Interviewer: The target is a Uma2 family endonuclease from Bacteroidota, possibly a single domain of it. Where does the binder sit?

Designer: Near the target's N-terminus, across a proline-rich loop, a short helix and nearby loops and strands. The binder is a helical miniprotein of 77 residues. Its structures are computed, and each substitution's effect is inferred from the predicted interface rather than measured.

Interviewer: The target sequence is: MELKIDRPPRTAMEVFRLLPEGTLCEVIENQLYMAPPPNEPHQKISFRLLLQLGNFITDKDLGEVRHSPYGVYLNEENAVEPDIFFVLKRNCGIIHKDGLHGAPDLIIEILSPSNKKHDTITKKLLYERFGVKEYWIVNPETREVIGYELVKGRYSEIAKAIGKLNSRLLDHEFSF

The starting binder is: SAEEILKAAEKSLEYLKEYKGKLTERQRELTLALAALLLQQMFKADPKAKEKYEELAKKYPEEIKELEEFIERIKKQ

Predicted complex (target, then binder):
């Protein structure tokens, strides 16, 4: 938190940039979305996926994996904090000290009770628009997984499963 | 730091008070959101946050009431 509180904020991005590190907040089409802390099922599934992704990506030297809170700046009206995301090695130039400046190659969002419509509709359209190659939605209570692949600028559903995340981008199936 | 977060939160409340009737609805909502998020962080960072919040409520009673109503509205959306 710094200085430039010399006038009321005019945009959601101005608010976002003023927030302390670690604040759970997103900006989508210049609207602020505040997130509650993740619950136990969310944390449990997030840890299991992150451990497997981290090991796989490191063993294969494929790029970088990160998790929230972590700012992903898509443009001046859109900044997100995806639960888990991956950046291909050739795309790692978008990694900056203050966050990601550009779209990750793969995003996993883990649902919470308050954000199901947000993740299944709003974020799907956003990530499609910004060129995220694979988008995965995970229900931590039922273990249902829905996956999308970007084909010629549009998402096509490539998977619907229980406890399995079969990534085409990574050519690997993660089980949880 | 906790002190910086508190100062920023108080500044946001000050703007709500000073600019009463002078902000667009959008600007007022953004300022309320900023205050809410900063206070949330203060409660995480400062073990004496409750006492400091009560002091702010004495100094900015109408603004804190408006803020609490704002928070309740967004929880129901």
């Amino acid at each position: 938190m710094e200085l430039k509180i010399d006038r009321p904020p005019r945009t959601a991005m101005e608010v976002f940039r003023l927030l302390p590190e670690g604040t759970l907040c997103e900006v989508i089409e210049n609207q602020l979305y505040m997130a509650p802390p993740p619950n136990e099922p969310h944390q449990k599934i997030s840890f299991r996926l992150l451990l497997q992704l981290g090991n796989f990506i490191t063993d294969k030297d494929l790029g970088e994996v990160r998790h929230s809170p972590y700012g992903v700046y898509l443009n001046e009206e859109n900044a997100v904090e995806p639960d888990i995301f991956f950046v291909l090695k050739r795309n790692c130039g978008i990694i900056h000290k203050d966050g990601l400046h550009g779209a990750p190659d793969l995003i996993i969002e883990i649902l919470s009770p308050s954000n199901k419509k947000h993740d299944t509709i709003t974020k799907k359209l956003l990530y499609e628009r910004f060129g995220v190659k694979e988008y995965w939605i995970v229900n931590p209570e039922t273990r249902e997984v829905i996956g999308y692949e970007l084909v010629k600028g549009r998402y096509s559903e490539i998977a619907k499963a229980i406890g399995k995340l079969n990534s085409r981008l990574l050519d690997h199936e993660f089980s949880f | 730091s906790a002190e910086e977060i508190l100062k920023a939160a108080e500044k946001s409340l000050e703007y709500l008070k000073e600019y009463k009737g002078k902000l667009t609805e959008r600007q007022r909502e953004l300022t309320l959101a900023l205050a809410a998020l900063l206070l949330q962080q203060m409660f995480k960072a400062d073990p004496k946050a409750k006492e400091k919040y009560e002091e702010l409520a004495k100094k900015y009673p109408e603004e804190i009431k408006e803020l609490e109503e704002f928070i309740e509205r967004i929880k129901k959306q």

The first round is I5V+Q27F+Q41K. Binder Ile5 and Gln41 both rest on target Pro20, Gln41 also meets target Thr23, and binder Gln27 grazes target Pro9 and Arg10. Would this variant be preferred over the parent sequence?

Designer: No, the parent is predicted to bind far better. The variant has no reliable placement on the target. Shortening one neighbour of Pro20 and charging another may disturb that patch, but the three substitutions can't be separated.

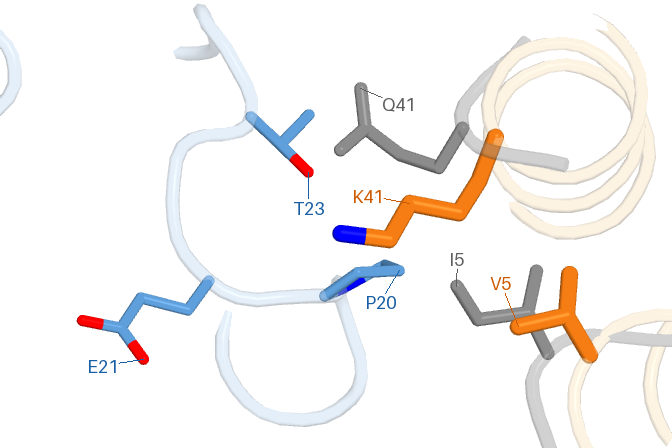
Q41K and I5V near target Pro20 and Thr23, with old side chains gray, new ones orange and target residues blue. Only one of the repeated predictions is pictured each time, with dashes for its possible hydrogen bonds; the text goes by what most predictions agree on, which may be fewer bonds.

Interviewer: Next is A8F+R26T+L30H. Binder Ala8 brushes target Ile5, binder Arg26 hydrogen-bonds to target Asn30, and binder Leu30 lies against target Pro9 through Ala12, plus Val15. Does this sacrifice binding strength?

Designer: Yes, a great deal in the prediction, which finds no convincing pose. Threonine may be too short to reach Asn30, and polar histidine may suit Leu30's niche poorly. The added phenylalanine could also contribute.

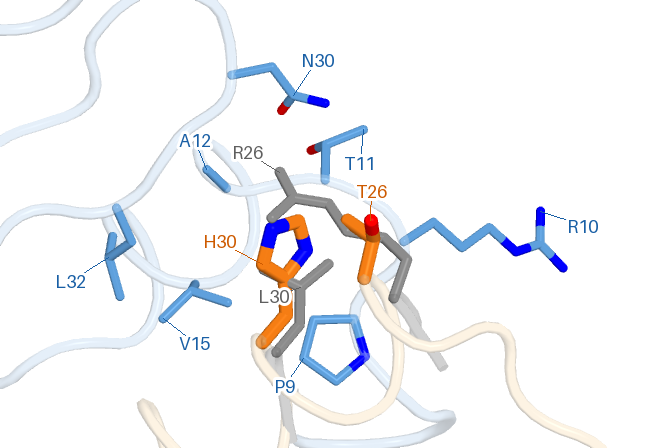
L30H and R26T near target Pro9, Val15 and Asn30.

Interviewer: In K11M+T31M+L34I, binder Lys11 starts against target Ile5, binder Thr31 skims target Pro8 and Pro9, and binder Leu34 contacts target Val15 and Leu18. Does that weaken or strengthen binding?

Designer: It weakens predicted binding sharply, leaving the pose uncertain. All three new side chains are hydrophobic, so shape may be the difficulty, though no single one can be blamed.

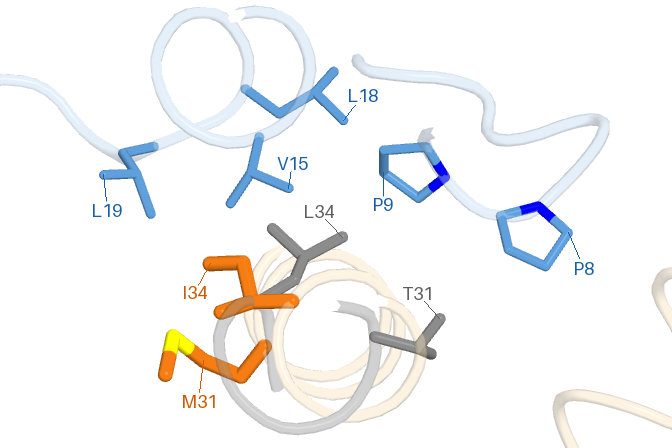
L34I and T31M near target Pro8, Pro9, Val15 and Leu18.

Interviewer: Take L34A alone, at that same contact with target Val15 and Leu18. Can it out-bind the parent?

Designer: No, it is expected to fall far short, with no dependable pose. Alanine suits a helix well, so the likely cause is lost hydrophobic packing. Leucine's shape may matter too, although isoleucine only appears here alongside other substitutions.

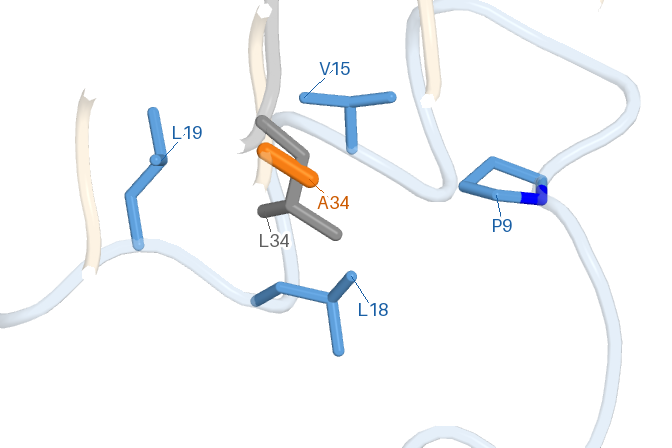
L34A near target Val15, Leu18 and Leu19.

Interviewer: K11F+R26Y+L37Y changes the binder's contacts with target Ile5 and Asn30, along with binder Leu37, which touches target Leu19 and Met34. Does it strengthen the hold?

Designer: No, modelled binding gets much weaker, and the binder has no clear position. Three rigid rings may crowd the interface, and tyrosine may not reproduce arginine's hydrogen bonds.

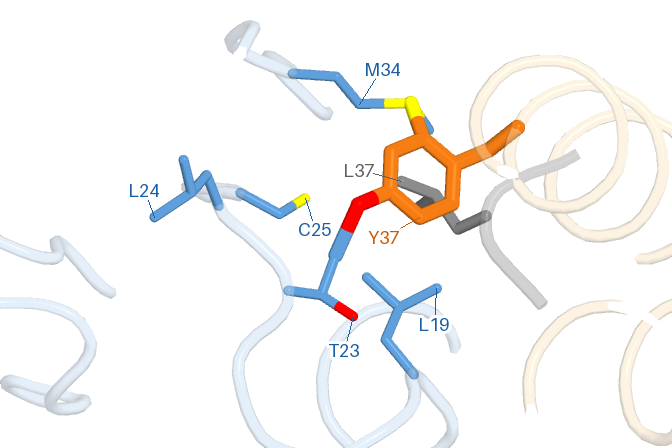
L37Y near target Leu19, Thr23 and Met34.

Interviewer: Now Q27E, where the binder's glutamine only grazes target Pro9 and Arg10. Would this variant be preferred?

Designer: Yes, it is predicted to bind better, and it becomes the parent sequence. Glu27 settles against target Arg10. Glutamate is about glutamine's size, so its negative charge beside the arginine plausibly helps, though this model shows packing without a salt bridge.

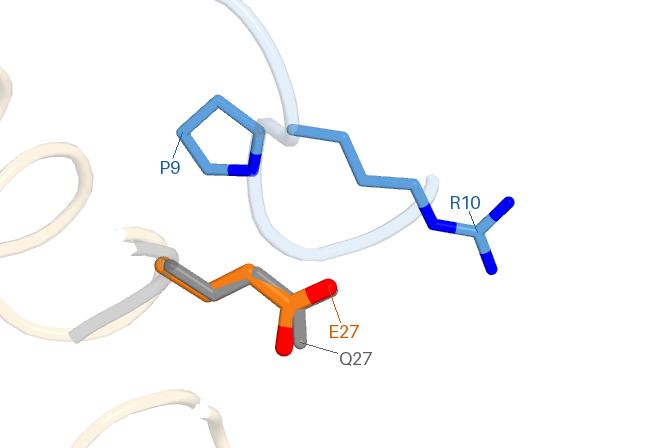
Q27E near target Pro9 and Arg10.

Interviewer: I5L+L30I+L37V alters the binder residues lying on target Pro20, on the stretch around Ala12, and on Leu19 and Met34. Does it sacrifice strength?

Designer: Yes, the computed loss is large, and no trustworthy pose emerges. These swaps look mild, but isoleucine and valine branch close to the backbone, which may spoil both the second helix and its fit. Their individual effects are unknown.

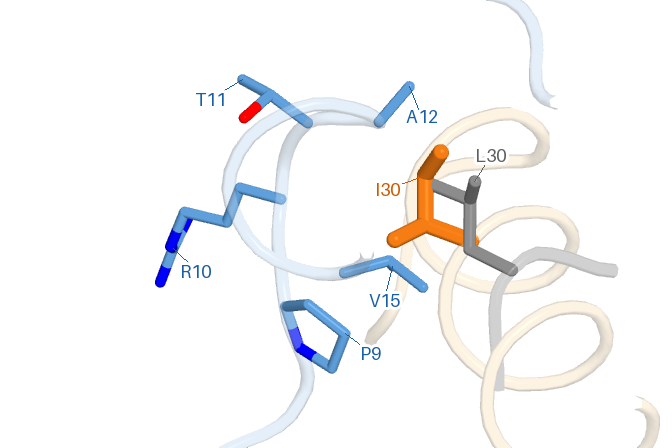
L30I near target Pro9, Arg10, Ala12 and Val15.

Interviewer: With T31M+L38W, the binder's Thr31 is again the one skimming target Pro8 and Pro9, while its Leu38 sits on target Pro20. Weaker or stronger?

Designer: Much weaker, by prediction, with no settled pose. Both side chains grow, which suggests crowding, but either could be responsible.

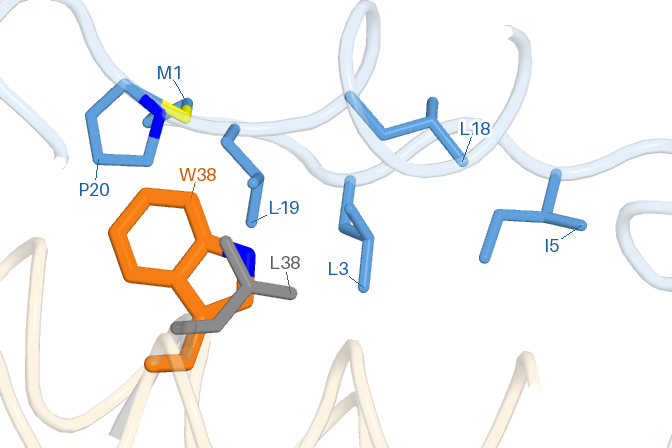
L38W near target Leu3, Ile5, Leu19 and Pro20.

Interviewer: And L38F alone, replacing that leucine on target Pro20? Can it out-bind the parent?

Designer: No, it falls short in the prediction. Phe38 keeps target Pro20 and reaches target Leu3 and Ile5, but the binder's own Ile5 loses Pro20. The ring may displace its neighbour, so a side chain can touch more while the interface gets worse.

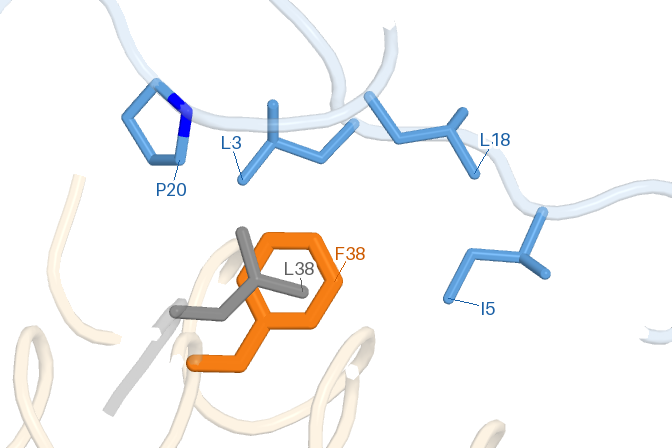
L38F near target Leu3, Ile5 and Pro20.

Interviewer: I5N+E27Y replaces the binder's isoleucine on target Pro20 and its glutamate on target Arg10. Does that strengthen the hold?

Designer: No, expected binding gets far weaker, and the pose is unresolved. One substitution makes a hydrophobic contact polar, and the other removes the charge beside Arg10. Either or both could matter.

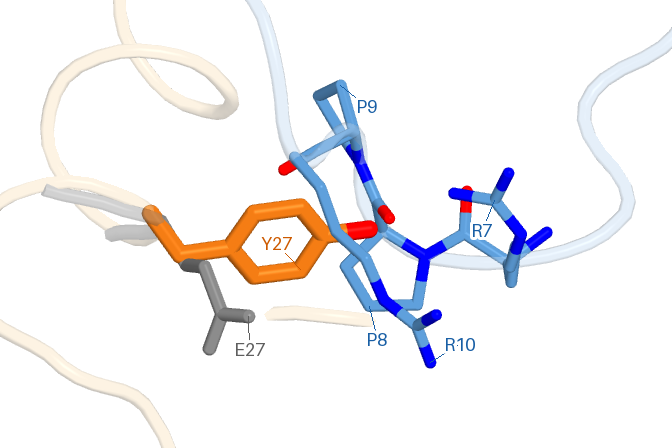
E27Y, overlaid on the parent's pose, near target Pro9 and Arg10.

Interviewer: Q41T shortens the binder residue touching target Pro20 and Thr23. Would it be preferred?

Designer: No, neither is predicted to bind appreciably better, so the parent stays. Thr41 keeps Pro20 and loses Thr23, which suggests glutamine's contact with Thr23 adds little.

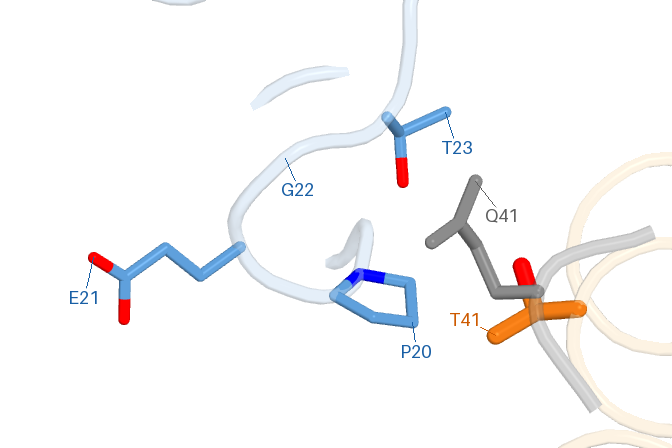
Q41T near target Pro20 and Thr23.

Interviewer: Next comes K11T+Y15W. Binder Lys11 touches target Ile5. Binder Tyr15 lies along target Ile5 through Pro8, hydrogen-bonding to the backbone of Ile5, Asp6 and Arg7. Does this sacrifice strength?

Designer: No, predicted strength improves greatly, and this is the new parent sequence. Trp15 gives up those hydrogen bonds but retains the packing and extends it to target Leu3 and Pro9. Binder Thr11 now meets target Leu3, and binder Glu4 packs against target Met1 and hydrogen-bonds to its backbone. The broad ring and its smaller neighbour may let the target's N-terminal segment lie closer, but the credit belongs to the pair.

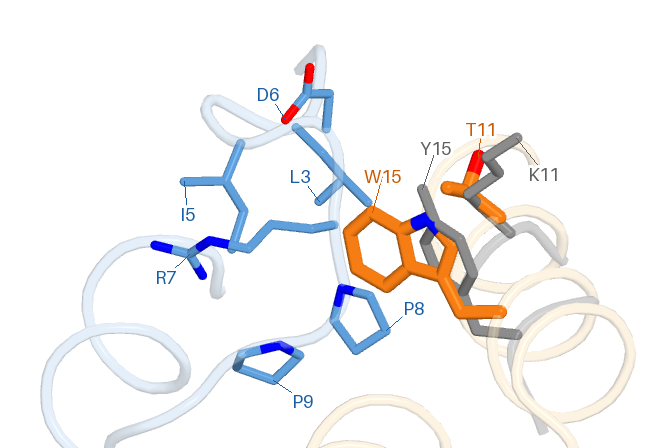
Y15W and K11T near target Leu3, Ile5, Pro8 and Pro9.

Interviewer: M42Y changes a binder methionine with no lasting target contact. Does it weaken or strengthen binding?

Designer: Neither; predicted binding is about steady, and the parent is kept. The tyrosine makes no lasting contact either, which probably explains it.

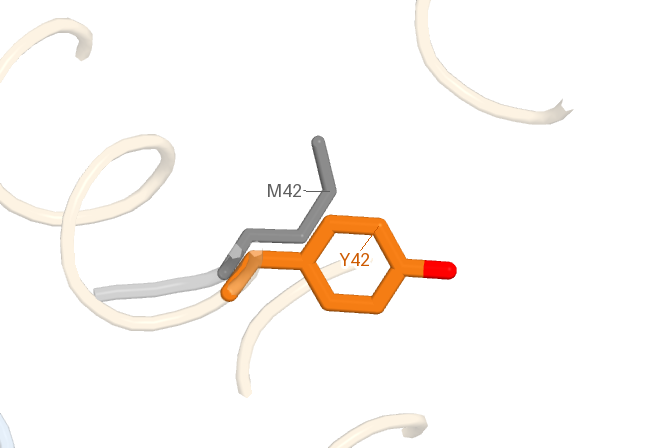
M42Y, with no target residue close enough to draw.

Interviewer: In S1G+A36Y+Q41N, binder Ser1 and Ala36 have no steady target partners, while Gln41 touches target Pro20 and Thr23. Can this out-bind the parent?

Designer: Yes, the prediction says it can, and all three carry forward. Tyr36 reaches target Met34, whose sulfur-containing side chain suits an aromatic ring. Asn41 keeps target Pro20 and hydrogen-bonds to Thr23, while Gly1 stays out of contact. Either new interaction could explain the gain, but neither is isolated.

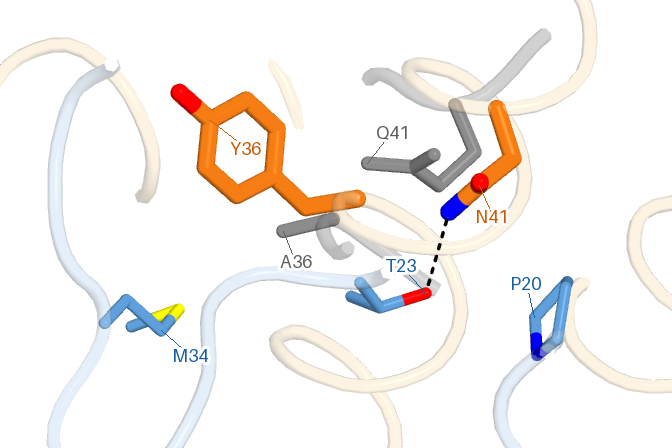
Q41N and A36Y near target Pro20, Thr23 and Met34.

Interviewer: E4R+Y19L changes binder Glu4, on target Met1, and binder Tyr19, on target Pro8. Does it strengthen the hold?

Designer: No, computed binding stays roughly where it is, and the parent stands. Both new residues keep those partners. Binder Glu27 gains a salt bridge to target Arg10, while binder Trp15 loses target Ile5, and these shifts may offset each other.

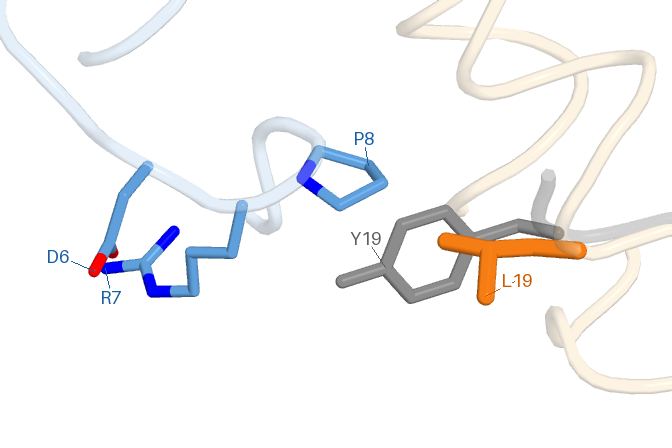
Y19L near target Asp6, Arg7 and Pro8.

Interviewer: Which design comes out best overall?

Designer: The one carrying S1G+K11T+Y15W+Q27E+A36Y+Q41N. It is predicted to bind far better than the start, with a confidently modelled interface. Its sequence is: GAEEILKAAETSLEWLKEYKGKLTERERELTLALAYLLLQNMFKADPKAKEKYEELAKKYPEEIKELEEFIERIKKQ

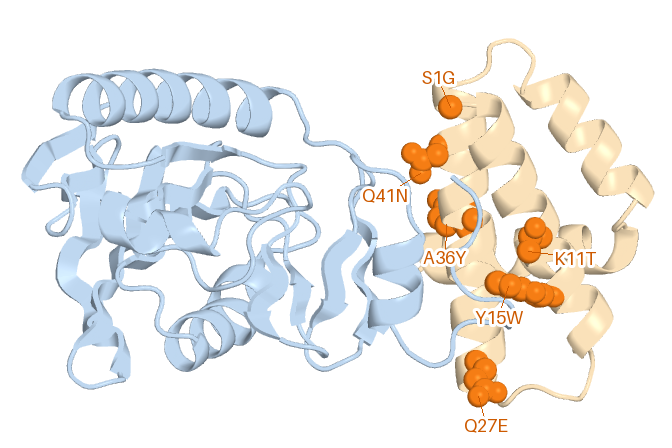
The whole final complex, with the target pale blue, the binder pale orange and side chains that differ from the start as orange spheres.

Interviewer: So what does this target want from a binder?

Designer: The predictions favor a row of binder leucines at 30, 34, 37 and 38, covering the target from Pro9 to Pro20, with binder Ile5 also on Pro20. The evidence is most direct for Leu34 and Leu38, which have single substitutions behind them. Along the target's N-terminal segment, they favor binder Trp15 paired with the small Thr11.

Around that core, they favor the acidic Glu27 beside target Arg10, and Tyr36 on target Met34 together with Asn41 at target Thr23. Binder Arg26 keeps its hydrogen bonds to target Asn30, though its value is never tested alone. Binder positions 4, 19 and 42 look more forgiving.

They argue against shrinking Leu34 or putting a ring at 38. Combinations that replace Ile5 or reshape the leucine row fare poorly too, even when the new side chains are just as hydrophobic.